# Shaping a minibinder against cytochrome b562

The binder covers a mostly helical surface of cytochrome b562 from Oceanospirillum, where methionines and other hydrophobic side chains lie among positively charged lysines. All structures and binding outcomes here are computed rather than measured.

Target sequence: MNAMGLKKSLFAVSLASALLLGATDVRAAQCGETKLSEQMGEMKDHLKAYKDAAKSEDWAIMAENRAALQELASSAKKELPFKAQSEPKAAQEKMQSNYQKGMTHLEELLDNLETAENSKDADKVMALMQEIGKHTKKGHRAFKQKCDDE

Starting binder, 73 residues: EQLSDEEKQRLMDEMYRLYDEYEERHGDSDNLDDIANYIELYFDYMQFAALLANNPSAEEAEELAEEFRELAQ

The binder's second helix makes most of the starting contacts, with help from the first. Each round alters the template, meaning the best design so far, and is compared with it.

## Round 1: Y16D, A36F, Y42F

The set Y16D, A36F and Y42F is predicted to underperform the template. In the template, binder Y16 rests on target H140 and K144, A36 on target K51, and Y42 on target T136, G139 and H140. The variant cannot be placed reliably, so the cause stays open and the starting design remains.

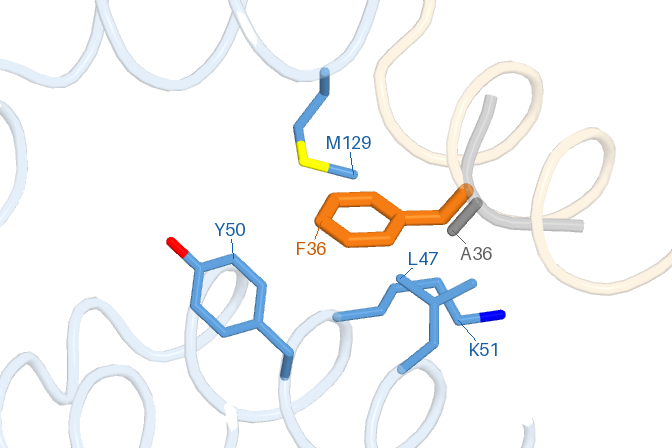
A36F near target L47, Y50, K51 and M129, with the old side chain gray, the new one orange and target residues blue. Each close-up shows one of several predicted models, with close polar atoms joined by dashes; the text counts only contacts that most of the models share.

## Round 2: D33Q, I39F, F43Q

For the D33Q, I39F, F43Q variant, modelled binding is far worse. Binder D33 forms salt bridges with target K51 and K55, while binder I39 and F43 cover hydrophobic surface around target L47. No dependable structure emerges, but losing a charge and putting a polar amide on that surface are plausible costs. The changes are dropped.

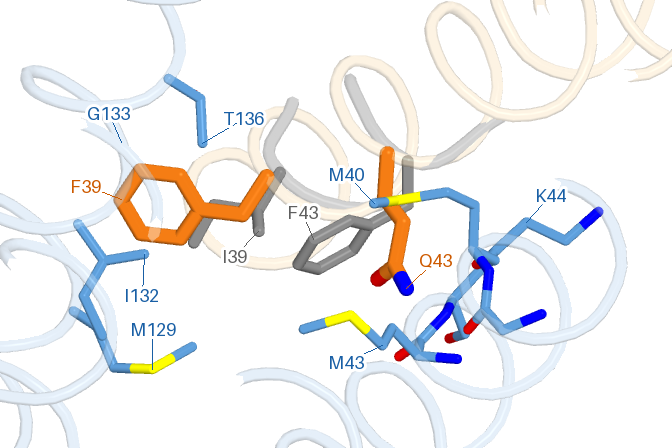
I39F and F43Q laid onto the template's pose, near target M40, M43, K44 and I132.

## Round 3: Y16D, E40I, Q47H

Under Y16D, E40I and Q47H, predicted binding is better, and this variant becomes the template. Binder D16 hydrogen-bonds to target H140, where tyrosine had packed. Binder I40 gives up glutamate's contact with target K44 but stays on L47 and K48, plausibly a better match for leucine and lysine's hydrocarbon stem. Binder H47 hydrogen-bonds to both backbone and side chain of target S37 and, like glutamine, covers M40 and G41.

The binder also shifts, and its N37 gains a hydrogen bond to target K51. No single change can claim the improvement.

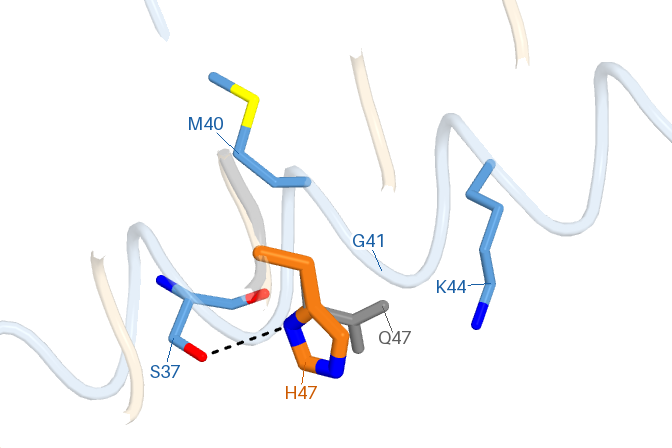
Q47H near target S37, M40, G41 and K44, with the old binder laid onto the new pose.

## Round 4: A36F, L51Y

With A36F and L51Y, the modelled complex seems more loosely bound, so the template stands. Binder F36 extends beyond alanine's contact with target K51 to L47, Y50, A54 and M129, while binder Y51, like leucine, only grazes target S37. However, the binder moves and loses hydrogen bonds to target H140 and Q130, which may outweigh the added packing.

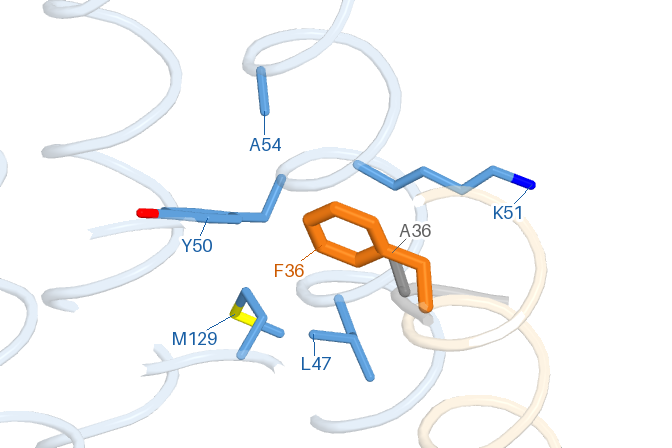
A36F among target L47, Y50, K51, A54 and M129.

## Round 5: L32K, A36F, Y42F

Variant L32K, A36F, Y42F behaves as an improved binder in the prediction, and all three changes carry forward. Binder L32 had touched target A54, M126 and M129; lysine keeps only M126. Binder F36 now covers those residues along with target Y50 and K51. Binder F42, lacking the hydroxyl, stays on target T136 and H140 but leaves G139. As the pose shifts, binder D28 replaces E23 in a salt bridge with target K137.

A36F has now appeared in both losses and a gain, so its context seems to matter. Perhaps the flexible lysine leaves room for the ring.

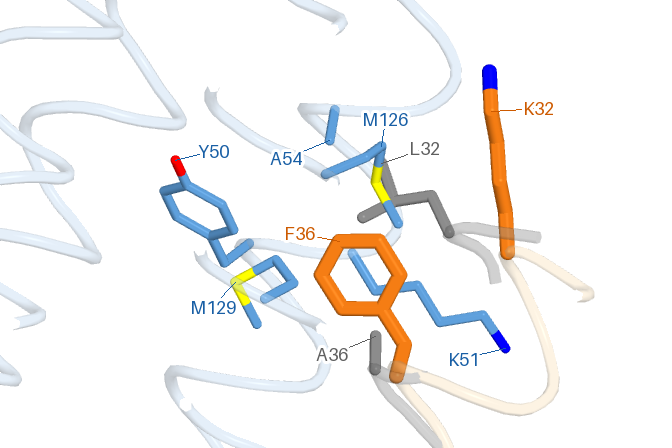
A36F and L32K beside target Y50, K51, A54, M126 and M129.

## Round 6: E23F, F36Y

According to the prediction, the E23F, F36Y variant binds worse than the template and is set aside. Binder F23 still lies against target K137 but offers it no negative charge. Binder Y36 trades target A54 for L47 and brings a hydroxyl into largely hydrophobic surroundings. Either change could be responsible.

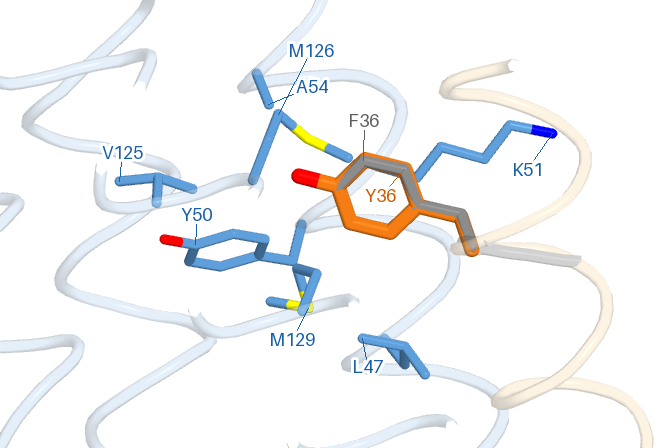
F36Y among target L47, Y50, K51, A54, M126 and M129.

## Round 7: F42L, F43M

The pair F42L and F43M is predicted to fall far short of the template, which is retained. Binder F42 normally lies on target T136 and H140, and binder F43 on target M40, M43, K44 and L47. The variant's placement is uncertain, but both replacements are hydrophobic, suggesting that ring shape or size matters at one or both positions.

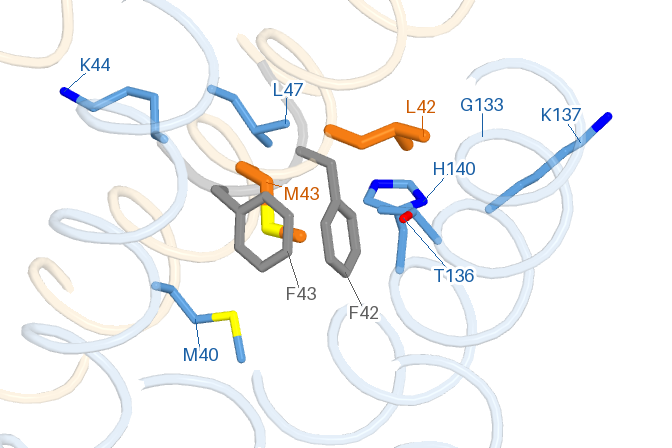
F43M and F42L near target M40, K44, L47, T136 and H140.

## Round 8: Y19Q, F36L, L51R

For Y19Q, F36L and L51R, computed binding is far worse, and none is kept. The binder loses the rings that meet target H140 and the patch around target M129, and it gains a positive charge against a lysine-rich partner. Without a trustworthy structure, these remain possible causes.

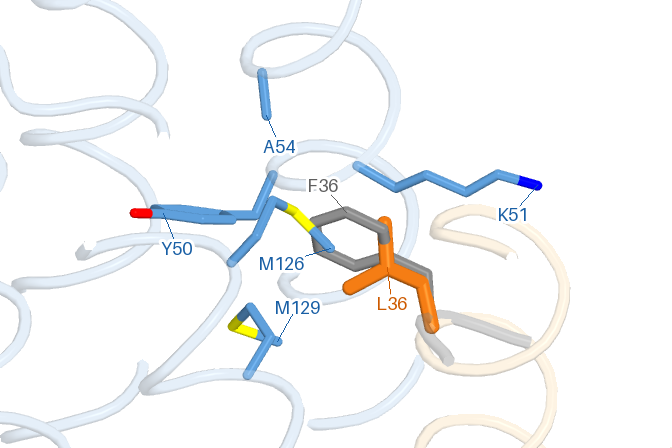
F36L laid onto the template's pose, near target Y50, K51, A54, M126 and M129.

## Round 9: F36K, Y38F, A49L

Under F36K, Y38F and A49L, binding is expected to be much weaker, so the template stays. There, binder Y38 meets target K137 and binder A49 meets target F82. The new contacts are unresolved. Lysine may suit the methionines beside binder position 36 poorly, or leucine may crowd target F82.

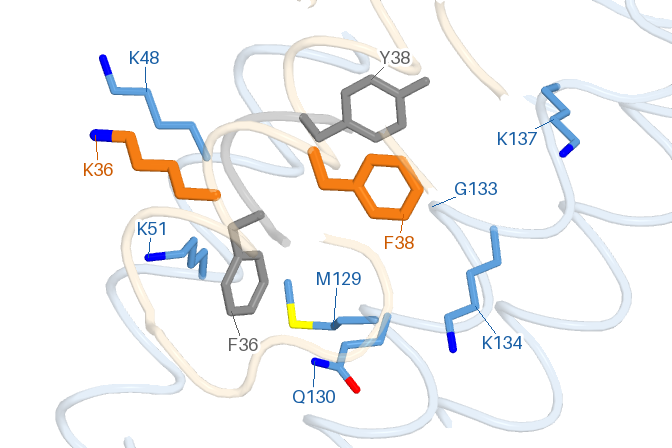
F36K and Y38F near target K51, M129, G133 and K137.

## Round 10: E23L, H47F, L71R

With E23L, H47F and L71R, the predicted complex seems far more loosely bound, and the changes are discarded. Binder L23 stays against target K137, now without a charge. Binder F47 touches target S37 and M40 but cannot make histidine's hydrogen bonds. In the third helix, binder L71 had only brushed target K44; arginine puts like charge near K44 and K48, and binder E67 loses its salt bridge to that K44. Repulsion and lost polar contacts probably both contribute.

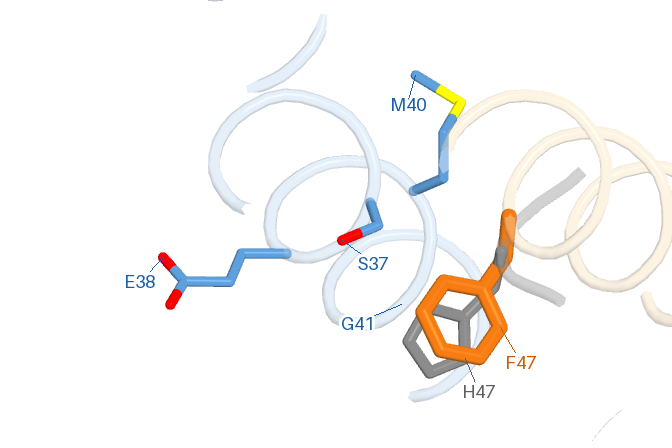
H47F beside target S37, E38, M40 and G41.

## Round 11: I40E, L51Q

Variant I40E, L51Q is modelled as a severely compromised binder and is not adopted. It has no reliable placement. Since binder L51 hardly reaches the target, suspicion falls on returning a charge to where binder I40 meets target L47 and K48, though the pair does not isolate that effect.

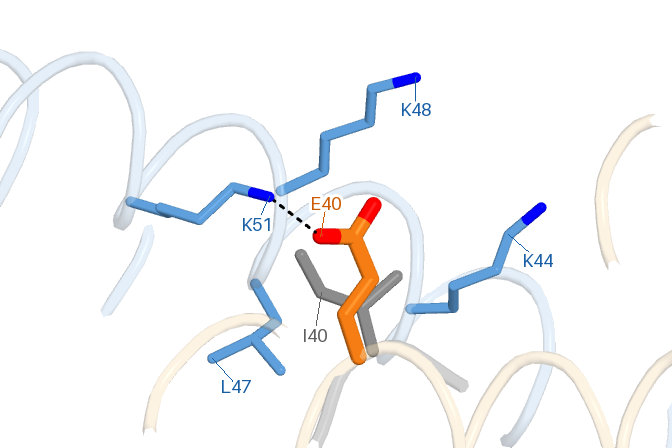
I40E near target K44, L47, K48 and K51.

## Round 12: D28E, I40V, L51A

The prediction has the D28E, I40V, L51A variant binding far worse than the template, which stays. Binder E28 preserves the salt bridge to target K137, V40 touches target K44 as well as L47 and K48, and binder A51 remains peripheral. Elsewhere, binder I35 leaves target M126 and binder N54 loses a hydrogen bond to target E33, but other contacts form. The contacts do not explain so large a drop.

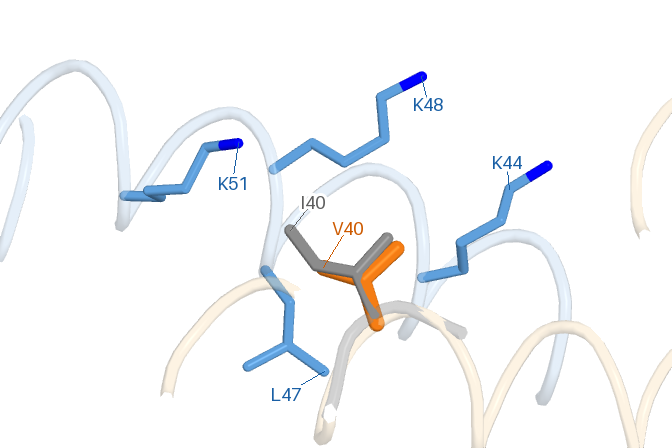
I40V beside target K44, L47, K48 and K51.

## Round 13: K32L, L51H

Together, K32L and L51H are predicted to underperform the template and are dropped. Binder L32 regains target M129, but binder I39 loses it and F36 loses target M126. Binder H51 scarcely meets the target. This fits the idea that leucine at position 32 competes with its neighbours for the methionines, without proving it.

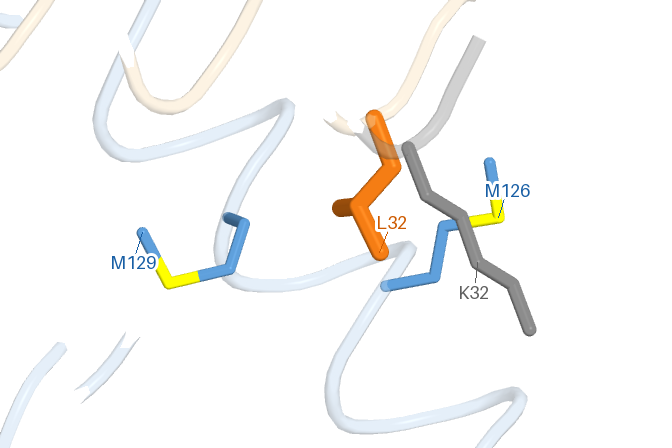
K32L beside target M126 and M129.

## Round 14: Y19E, F36H, D44S

For the Y19E, F36H, D44S variant, modelled binding is far worse, leaving the template in place. The changes remove the ring on target H140, put a more polar ring by target M129, and take away an acid paired with target K44. Each could hurt, and no dependable structure distinguishes them.

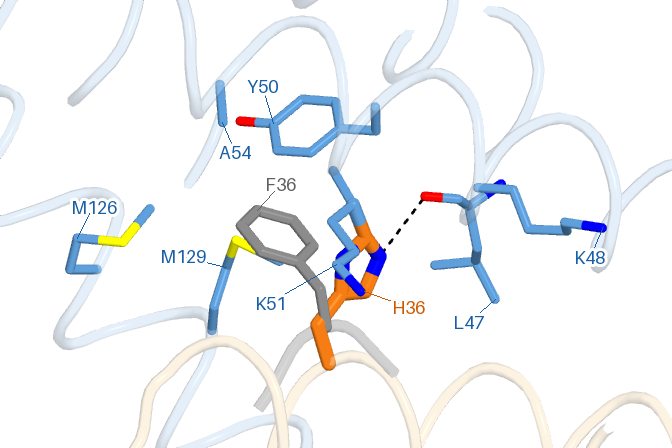
F36H among target Y50, K51, A54, M126 and M129.

## Round 15: F36I, I40L

Under F36I and I40L, predicted binding falls sharply, and neither is kept. The template's side chains span the target from L47 and K48 to M126 and M129. The new arrangement is uncertain, but since both replacements are hydrophobic, shape again appears to matter.

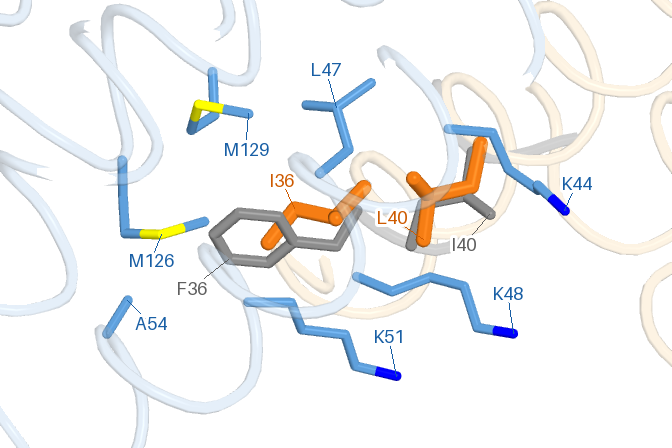
F36I and I40L laid onto the template's pose, near target L47, K48, K51 and M129.

## Round 16: D28G, L51Y

With D28G and L51Y, the modelled complex seems more tightly bound, and this variant becomes the template. Binder G28 gives up aspartate's salt bridge to target K137 and makes no lasting contact, while binder E23 takes over the pairing. Glycine may let the loop settle more comfortably. Binder Y51 only skims target S37, as leucine did, so direct contacts offer little explanation.

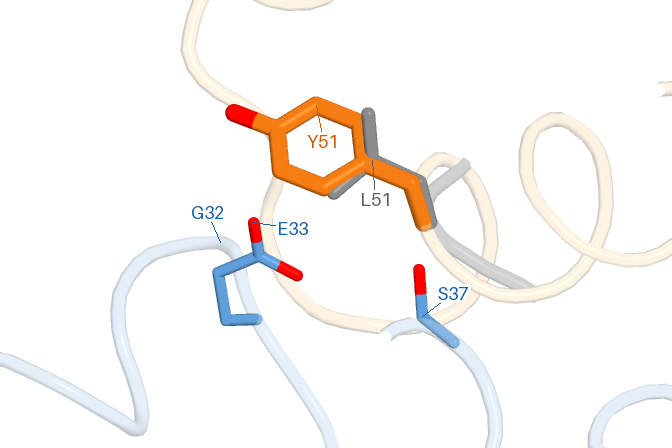
L51Y near target G32, E33 and S37, with the old binder laid onto the new pose.

## Round 17: D30P, D44T

Variant D30P, D44T is computed to be a much poorer binder and is not carried forward. Binder D30 had hydrogen-bonded to target Q130; proline does so through its backbone and also touches target G133 and K134. Binder T44 still meets target K44 but loses the salt bridge. The pose shifts, breaking the bridge from binder D33 to target K55. A stiffer loop and lost charge pairing are both plausible causes.

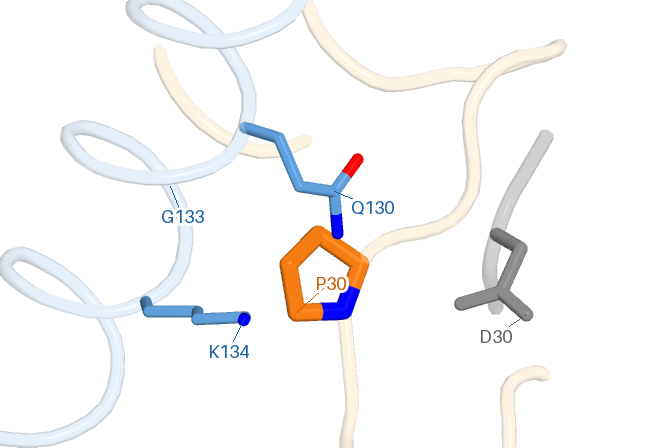
D30P near target Q130, G133 and K134, with the old binder laid onto the new pose.

## The resulting design

The best design is the template from round 16, predicted to bind far better than the start and modelled with a confident interface. It carries Y16D, D28G, L32K, A36F, E40I, Y42F, Q47H and L51Y.

Final sequence: EQLSDEEKQRLMDEMDRLYDEYEERHGGSDNKDDIFNYIILFFDYMHFAAYLANNPSAEEAEELAEEFRELAQ

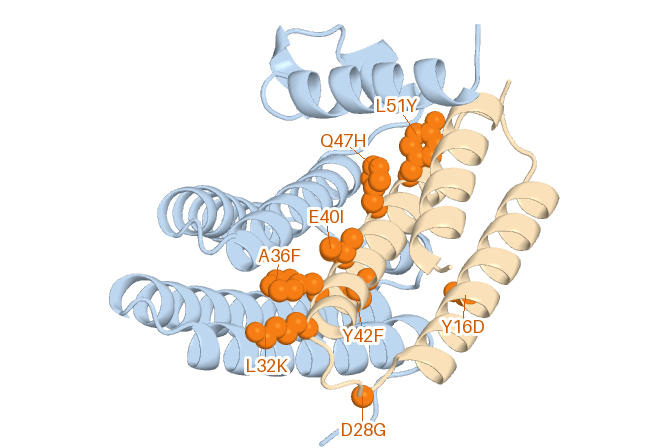
The final complex, with the target pale blue, the binder pale orange and side chains that differ from the start as orange spheres.

## What this target wants from a binder

The predictions favor a hydrophobic face on the binder's second helix: F36 between target Y50, K51, M126 and M129, isoleucines at 39 and 40 around target L47, F42 on target T136 and H140, and F43 over target M40 and M43. Binder F36 fares best alongside K32. Farther along, binder H47 supplies hydrogen bonds to target S37, and small alanines meet target F82.

Around this core, the favored design pairs binder acids with target lysines: D20 with K144, E23 with K137, D33 with K55, and D44 and E67 with K44. It also has a flexible glycine at loop position 28 and tyrosine at the peripheral position 51, though their roles are unclear.

The predictions argue against replacing the binder's core phenylalanines or I40, even with similar side chains, removing the hydrogen bonding at 47 or the acid at 44, and adding positive charge near target K44 and K48. Because every round combines changes, each preference for a single position remains an inference.